# A minibinder against a TonB C-terminal domain

The target was a TonB C-terminal domain-containing protein from Candidatus Rokubacteria bacterium.

Target sequence: MLSAVALAVLGLIDSATAQALHTQVANSLRVEWQRTTSLGGRPAIEGYVYNDSQFRIGGVRLRVEILDGSNQVVGETFGWVYGNIASRGRWPFSMPPPPADKSFRVAVESFHLVAREALGESP

Starting minibinder: SIFKIVKKYLELILKNAKNPQIAKIKQEILDDYFTIEEIKDLSDEELKEKVKKGLKIAKKALKENKDSDDEQLKFLLEDVIDFFEEVLEQ

Modelled complex:
């Protein structure tokens, strides 16, 4: 019978493994974005999130950092990628832009793993 | 043609249909009525009828979300409405 200490250690190992996997997947995500005019004629940020990992991901939240002339972050807004992103796939997004006179950058703020997908799964 | 652009726009909406954050607006626009396979085979007249239905649903959804803090959702609904109205003017 495992002791309470052994069970606690096994639990800590499982949590560390999950965090390491999440970090590995996070490092496999890329965001491409641009200021553009949407199909409805509105100013927008549009682009794609690319998932170069072996996992389908979902709940992808984007952070838009608004920059001043010294490239210091002076504000932030958030957006969503509305859809799950397949392993080795990409998914588009569209969102309101920051003020036209400000520079900005876009990064993935958070996501969750949905499922591991097989190699060569793309049709 | 304009209908290639409309089909691409409907495809983008359908790809967003599975996101829980738009679940309130998607039940009637983005469920099985608007599968990618159905869009590929639509005539121009059938596409306009789908756009008319989508426009009504999008306007209802925007009204139901006018007080929402989700500015991106409102932005997307307004964008869909503006695009669909332009298509129907063709």
């Amino acid at each position: 019978m495992l002791s309470a200490v052994a069970l606690a250690v096994l639990g800590l190992i499982d949590s560390a493994t999950a965090q390491a996997l999440h970090t590995q997947v996070a490092n496999s995500l890329r965001v491409e974005w641009q200021r553009t005019t949407s199909l409805g004629g509105r100013p927008a940020i549009e682009g794609y999130v690319y998932n170069d990992s072996q996992f389908r991901i979902g709940g992808v939240r984007l952070r838009v950092e608004i920059l001043d002339g010294s490239n210091q972050v002076v504000g932030e807004t958030f957006g969503w990628v509305y859809g799950n992103i397949a392993s080795r796939g990409r998914w588009p997004f569209s969102m309101p832009p920051p003020p036209a006179d400000k520079s900005f950058r876009v990064a993935v703020e958070s996501f969750h793993l949905v499922a591991r997908e097989a190699l060569g799964e793309s049709p | 043609s304009i209908f290639k652009i409309v089909k691409k726009y409907l495809e983008l909406i359908l790809k967003n249909a599975k996101n829980p954050q738009i679940a309130k607006i998607k039940q009637e626009i983005l469920d099985d009525y608007f599968t990618i396979e159905e869009i590929k085979d639509l005539s121009d007249e059938e596409l306009k009828e789908k756009v008319k239905k989508g426009l009504k649903i999008a306007k209802k959804a925007l009204k139901e979300n006018k007080d929402s803090d989700d500015e991106q959702l409102k932005f997307l609904l307004e964008d869909v409405i503006d695009f669909f109205e332009e298509v129907l003017e063709q």

Structures and binding changes alike were computed rather than measured, and reflect a model's assessment of each variant's interface.

## Helices 2 and 5

The first step, Q21E, put a negative charge on binder helix 2, where Gln21 had rested against the target's Tyr82. Computationally, the binder carrying it bound comparably to the starting design, which remained the reference, the best design so far. Glu21 made no lasting contact with the target, suggesting that the glutamine had contributed little.

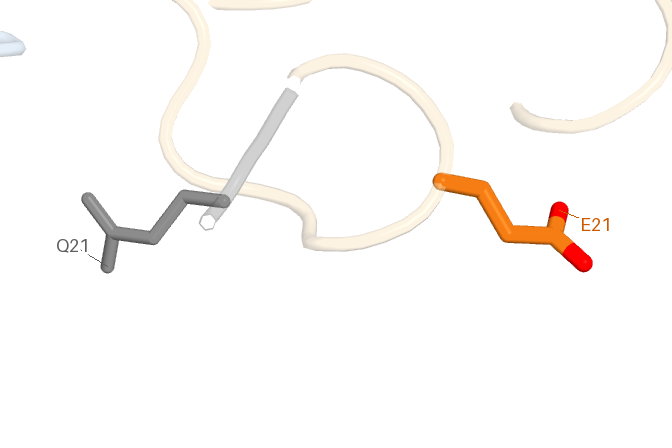
Q21E, with the old binder laid onto the new pose, the old side chain gray and the new one orange; target residues, blue in the close-ups, are too distant to appear here. Only one of the repeated predictions is pictured each time, with dashes for its possible hydrogen bonds; a bond that most other predictions lack is treated as absent in the text.

Q21L/F75G changed Gln21 again and removed the ring of binder Phe75, which had lain against the target's Arg42, Ala44, Met95 and Pro96. The variant was predicted to bind worse and was dropped. It could not be placed reliably on the target. Loss of the broad aromatic contact was the likelier cause, although the two mutations were not separated.

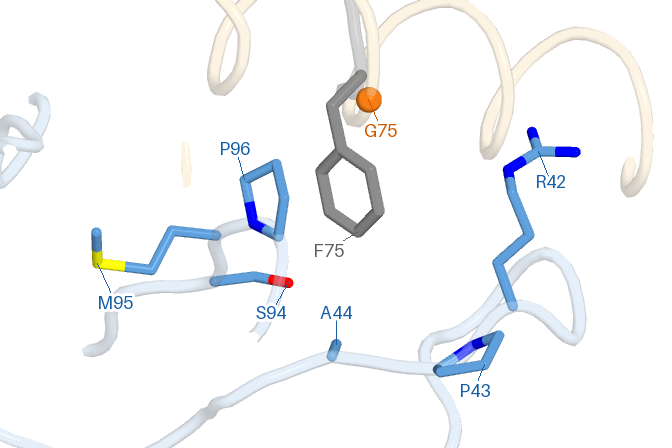
F75G, with target residues Arg42, Ala44, Met95 and Pro96 among those drawn.

L76I/E78D altered binder Leu76, which had touched the target's Tyr82 and Ser94, and Glu78, which had formed a salt bridge with target Arg42. Relative to the reference, the modelled interaction was neither stronger nor weaker, and the pair was not kept. The binder shifted, with Ile76 retaining only Tyr82 and the shorter Asp78 scarcely reaching Arg42. The lost contacts therefore seemed dispensable.

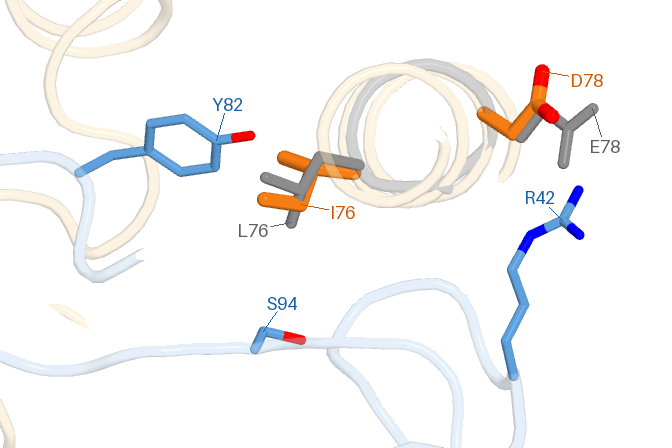
L76I/E78D beside the target's Arg42, Tyr82 and Ser94.

D79M replaced binder Asp79, which had hydrogen-bonded to the target's Ser38 and the backbone of Gly40. Here the prediction was weaker binding, so the aspartate stayed. No dependable bound structure emerged. Methionine probably could not stand in for a compact carboxylate accepting hydrogen bonds at the edge of a loop.

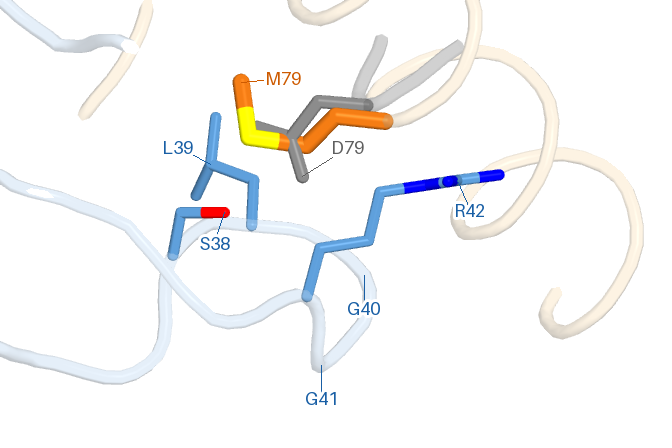
D79M beside the target segment from Ser38 to Arg42.

## The binder's loops and the target's backbone

S1D/K18G changed two binder loop residues, Ser1 and Lys18, neither in regular contact with the target. In the computation, this binder compared very favorably with the reference and replaced it, carrying both mutations forward.

Gly18 formed a backbone-to-backbone hydrogen bond with target Tyr82, while Asp1 found no steady partner. Elsewhere, binder Lys8 met target Leu39, and binder Asp79 gained a salt bridge with target Arg42. Glycine can adopt backbone angles that strain other residues, which may have let the loop align with Tyr82, though a contribution from Asp1 could not be excluded.

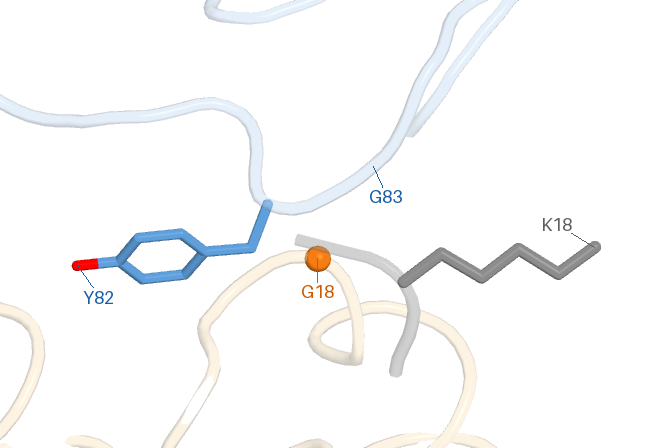
K18G beside the target's Tyr82 and Gly83.

K8R/E71A exchanged binder Lys8, which lay against target Leu39, and Glu71, which only grazed target Pro96. The variant was expected to bind worse and was set aside. Arg8 still met Leu39 and Ala71 still grazed Pro96, so the contacts did not explain the decline.

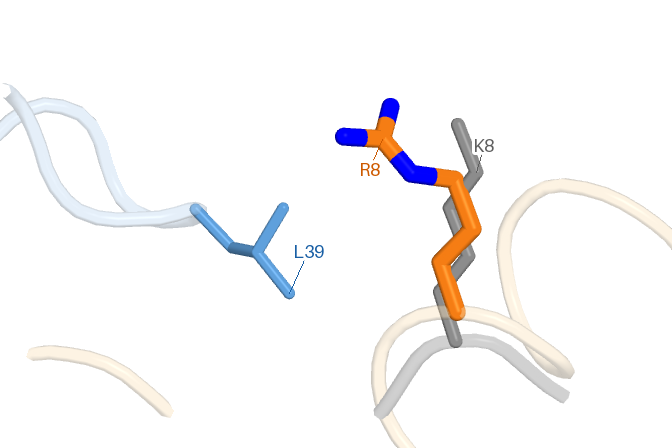
K8R beside the target's Leu39.

Q72D shortened binder Gln72, which had hydrogen-bonded to the target backbone at Trp80 and Ser94 while nestling among Gly79, Tyr82, Met95 and Pro96. Relative to the reference, the mutation made the predicted interaction much weaker, and it was rejected. The binder's position became uncertain. A glutamine amide can both donate and accept hydrogen bonds, which suits exposed strand backbone. Aspartate only accepts them, and probably also lacked the reach.

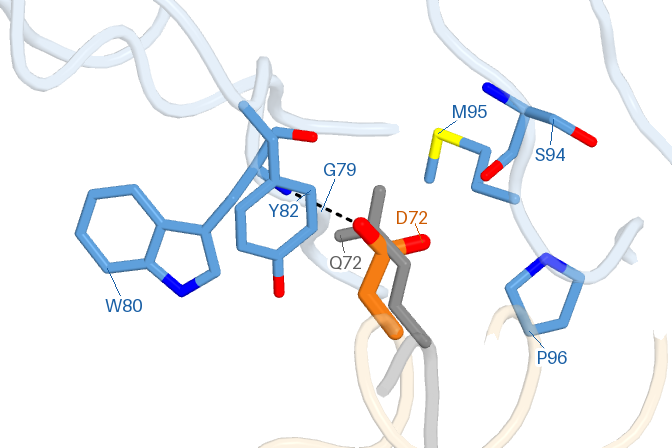
Q72D among the target's Gly79, Trp80, Tyr82, Ser94, Met95 and Pro96.

K8R/K15Q combined arginine at binder position 8, next to target Leu39, with a change at Lys15, which had touched target Pro92 and made a backbone hydrogen bond to Trp91. The computed result was weaker binding, and the reference stood. Arg8 and Gln15 kept their contacts with Leu39 and Pro92, but the bond to Trp91 disappeared. That loss may have mattered, as may Arg8, since both variants containing it fell behind.

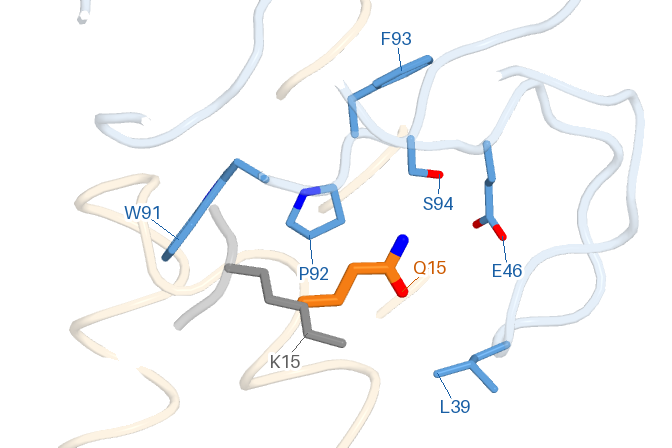
K15Q, with target residues including Trp91, Pro92 and Phe93.

## Around the target's Leu39 and Arg42

Y9M removed binder Tyr9, which had leaned on target Leu39 and hydrogen-bonded to the backbone of Leu39 and Gly40. Computationally, the binder carrying Y9M compared favorably with the reference and took its place. Yet Met9 had no persistent target contact, and binder Lys8 drew away from Leu39. The contacts did not account for this gain.

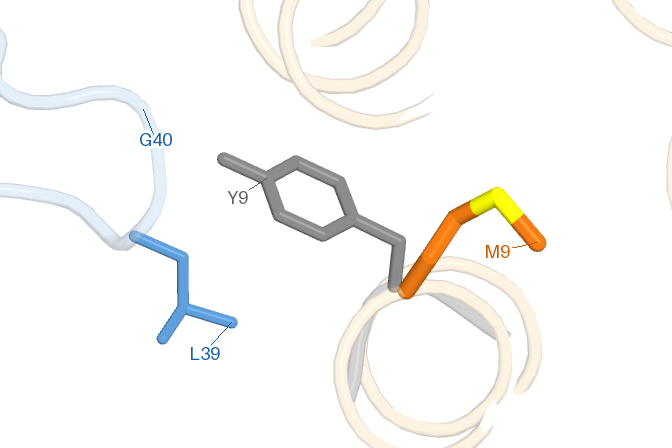
Y9M beside the target's Leu39 and Gly40.

N16D/F83L changed binder Asn16, which had touched target Tyr82, and Phe83, which had covered target Leu39 and Gly40. The variant was predicted to bind far worse and was discarded. Asp16 merely brushed the target's Tyr82, Gly83, Asn84 and Trp91, Leu83 reached only Leu39, and binder Asp79 lost its salt bridge to Arg42. Either an unpaired charge near aromatic rings or thinner coverage of the Leu39 loop could have been responsible.

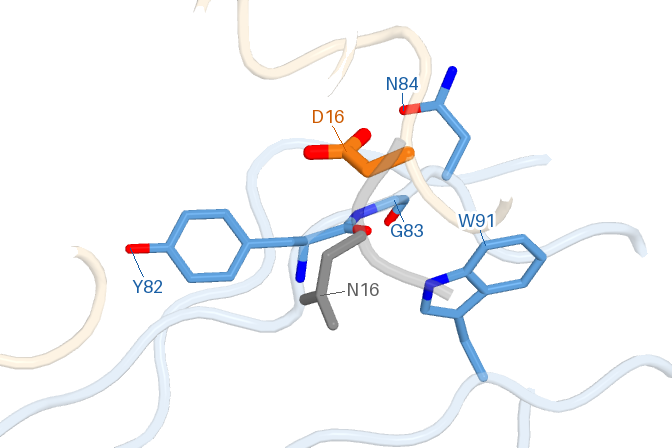
N16D, with the old binder laid onto the new pose, near the target's Tyr82, Gly83, Asn84 and Trp91.

E78G removed the side chain of binder Glu78, a salt-bridge partner of target Arg42. The modelled interaction was about as strong as that of the reference, which was retained. Gly78 made a backbone hydrogen bond to Arg42, while binder Leu12 and Phe75 lost contact with target Leu39 and Ser38, respectively. As with Asp78 earlier, this salt bridge appeared optional, perhaps because binder Asp82 also paired with Arg42.

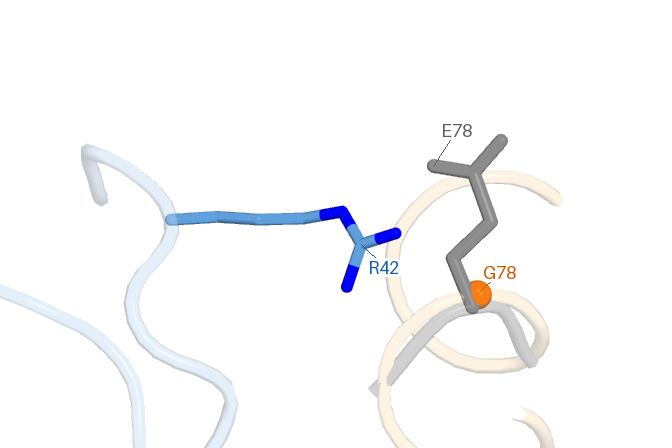
E78G beside the target's Arg42.

## The face of helix 1

K8A/L12K shortened binder Lys8, by now only skimming target Leu39, and placed a charge at Leu12, which had rested on the same leucine. The prediction this time was stronger binding, and both mutations entered the reference.

Lys12 kept the Leu39 contact and added a salt bridge with target Glu46 and a hydrogen bond to Ser94. Binder Ala8 and Met9 settled against Leu39, Lys15 against target Trp91, and Asn19 hydrogen-bonded to target Tyr82. Some helix 5 contacts lapsed, including the salt bridge from binder Asp79 to Arg42. Lysine plausibly suited position 12 because its hydrocarbon stem could cover the leucine while its charged tip reached polar partners, but Ala8 may have shared the credit.

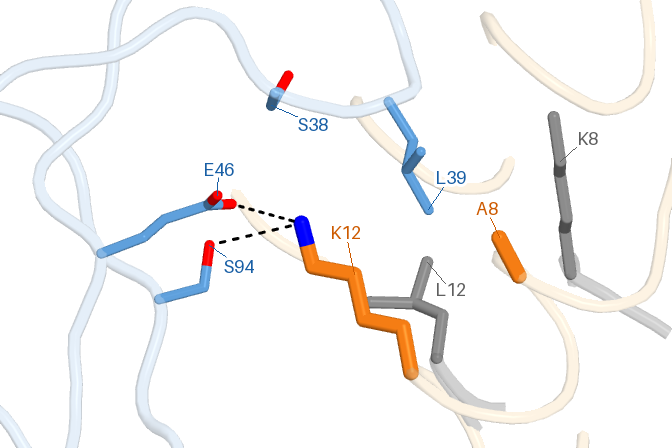
K8A/L12K with the target's Ser38, Leu39, Glu46 and Ser94.

M9R introduced another positive charge on helix 1, where binder Met9 now touched target Leu39. In the computation, this binder compared very unfavorably with the reference, and methionine was kept. Arg9 still touched Leu39, but binder Ala8 and Lys12 no longer did, and Lys12 lost its hydrogen bond to target Ser94. The long, charged arginine may have crowded or repelled the lysine one helical turn away.

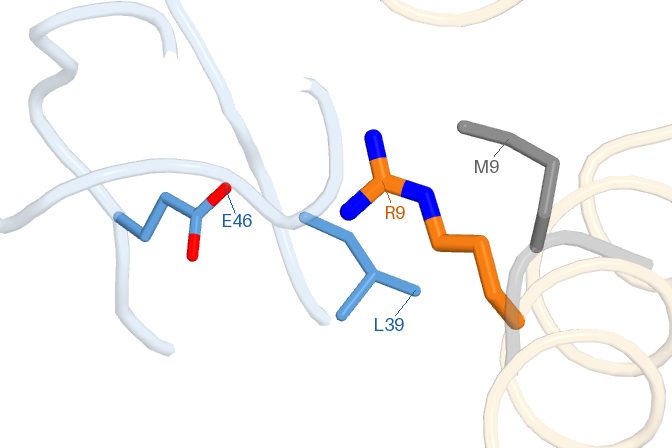
M9R with the target's Leu39 and Glu46.

K12Y put an aromatic ring in place of binder Lys12, which had engaged the target's Leu39, Glu46 and Ser94. The variant was expected to bind far worse and was not adopted. Tyr12 preserved the Leu39 contact and a hydrogen bond to Ser94, but could not form the salt bridge with Glu46. This pointed to the charge as important, although other contacts also vanished, including those of binder Lys15 against Trp91 and the hydrogen bond from Asn19 to target Tyr82.

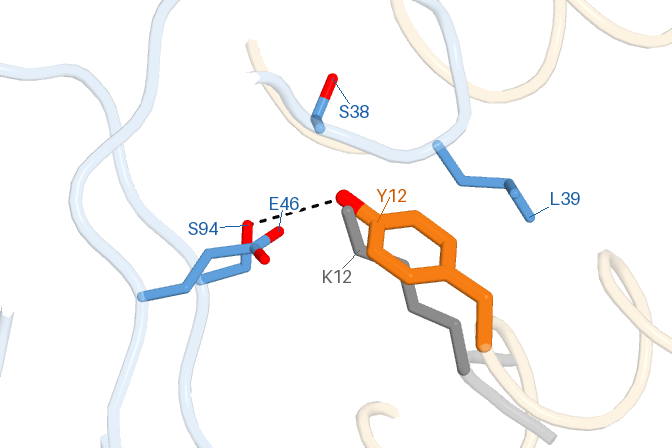
K12Y with the target's Ser38, Leu39, Glu46 and Ser94.

## Helix 5 and the surroundings of the target's Tyr82

F75L/D79Y changed binder Phe75, seated on the target's Arg42, Ala44, Ser94, Met95 and Pro96, and Asp79, hydrogen-bonded to target Ser38 and Gly40. Relative to the reference, the pair made the predicted interaction much weaker and was rejected. No trustworthy placement was found. Leucine may have underfilled the ring's site, and tyrosine may have been too bulky for the aspartate's.

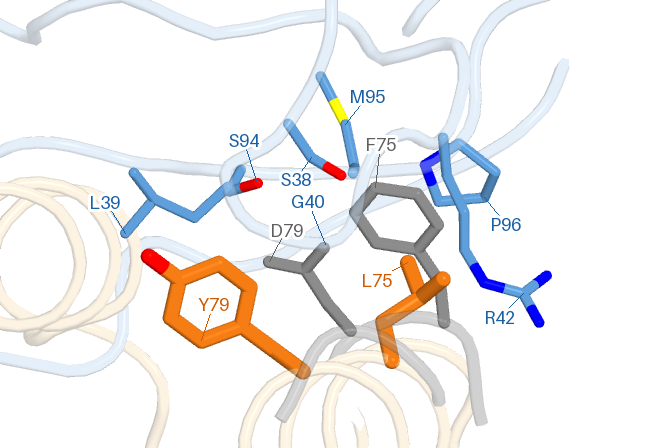
F75L/D79Y laid onto the earlier design's pose, with target residues including Ser38, Gly40, Arg42, Met95 and Pro96.

G18K/V51M restored lysine at binder Gly18, the backbone partner of target Tyr82, and changed Val51 on helix 4, which had no regular target contact. The outcome was a large loss in computed binding, leaving the reference unchanged. Lys18 lay against target Gly83 and Asn84 without the bond to Tyr82, and binder Lys12 lost touch with Leu39. Met51 stayed out of contact. This supported a role for glycine in the loop, though an indirect effect of Met51 remained possible.

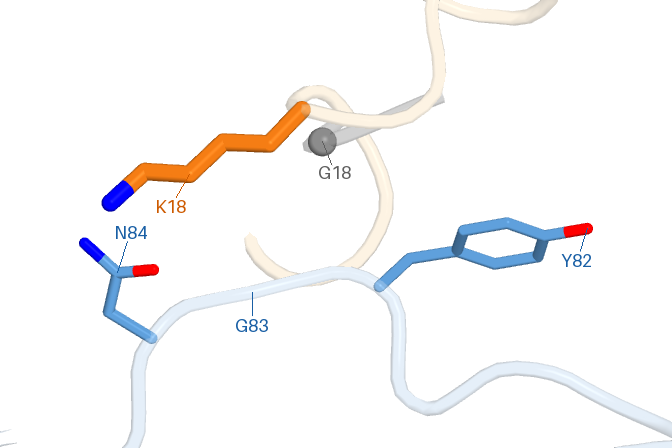
G18K beside the target's Tyr82, Gly83 and Asn84.

K15E/L76R reversed the charge of binder Lys15, which had lain along target Trp91 and Pro92, and added a charge at Leu76, which had touched target Tyr82. Computationally, this binder bound far less favorably than the reference and was dropped. Glu15 kept the backbone hydrogen bond and the Pro92 contact but no longer lay against Trp91. Arg76 left Tyr82 and hardly reached target Ser94, while binder Lys12 and Asn19 lost their hydrogen bonds. Poorer packing against either aromatic residue could have contributed.

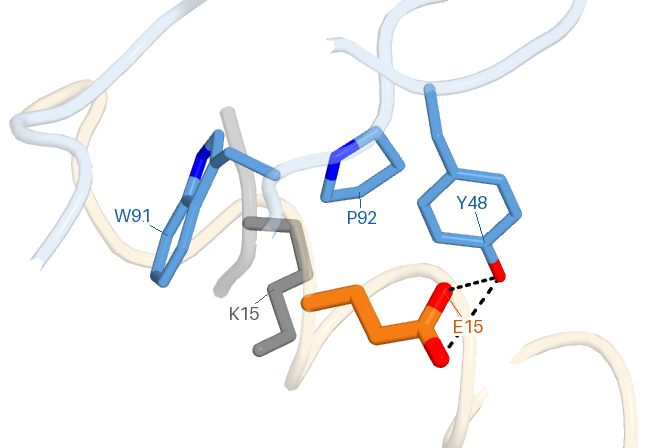
K15E with the target's Tyr48, Trp91 and Pro92.

F75V/D79V substituted valine for both binder Phe75, on the target patch around Ala44 and Met95, and Asp79, the partner of target Ser38 and Gly40. The variant was predicted to bind far worse and was not kept. Its bound arrangement could not be established. Valine offers neither a broad ring nor side-chain hydrogen bonds, and its branching suits helices poorly, so several causes were plausible.

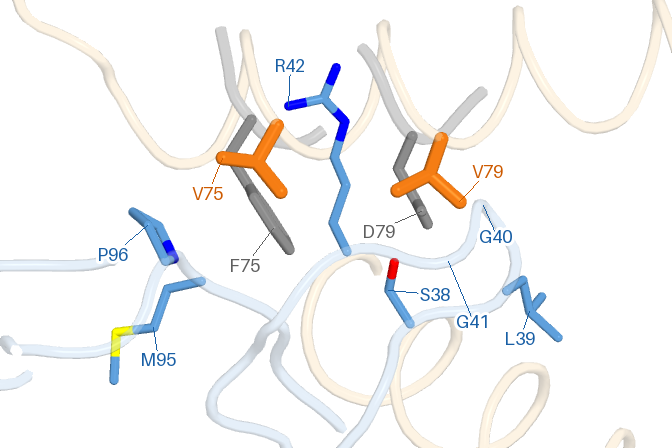
F75V/D79V laid onto the earlier design's pose, with the target's Ser38 to Arg42, Met95 and Pro96.

## The interface as a whole

The best design carried S1D/K8A/Y9M/L12K/K18G and was predicted to bind far better than the starting design, with a confidently modelled interface.

Final sequence: DIFKIVKAMLEKILKNAGNPQIAKIKQEILDDYFTIEEIKDLSDEELKEKVKKGLKIAKKALKENKDSDDEQLKFLLEDVIDFFEEVLEQ

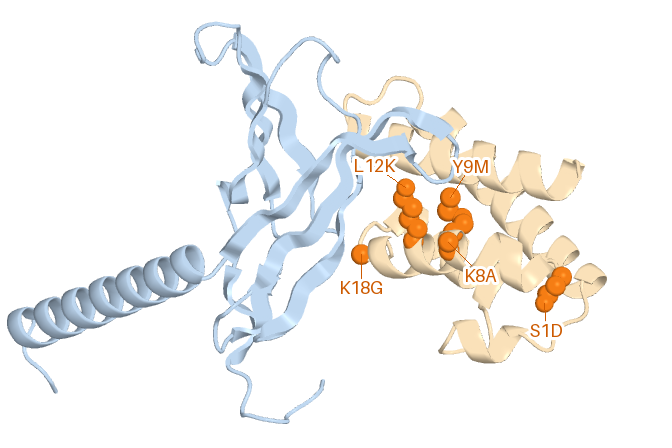
The final complex, with the target pale blue, the binder pale orange and side chains that differ from the start as orange spheres.

On binder helix 5, the predictions favored an amide, Gln72, to bond with the target backbone at Trp80 and Ser94, and a small carboxylate, Asp79, for target Ser38 and Gly40. They also favored an aromatic Phe75 over the target's Ala44, Met95 and Pro96, although that residue was only changed alongside others. Binder position 76 accepted leucine or isoleucine against target Tyr82, and positions 21 and 78 appeared tolerant.

On helix 1 and the following loop, they favored a long, positive Lys12 spanning the target's Leu39, Glu46 and Ser94, with a flexible, nonpolar Met9 beside Leu39. Paired mutations gave less direct support to a small Ala8, to Lys15 against target Trp91, and to Gly18 for backbone pairing with target Tyr82.

The predictions argued against arginine at binder position 9, tyrosine at 12, aspartate at 72 and methionine at 79. Less certainly, they disfavored shrinking Phe75 or Phe83, placing acids at 15 or 16, and placing arginine at 8 or 76. Charge seemed most useful where the target offered a specific partner within reach.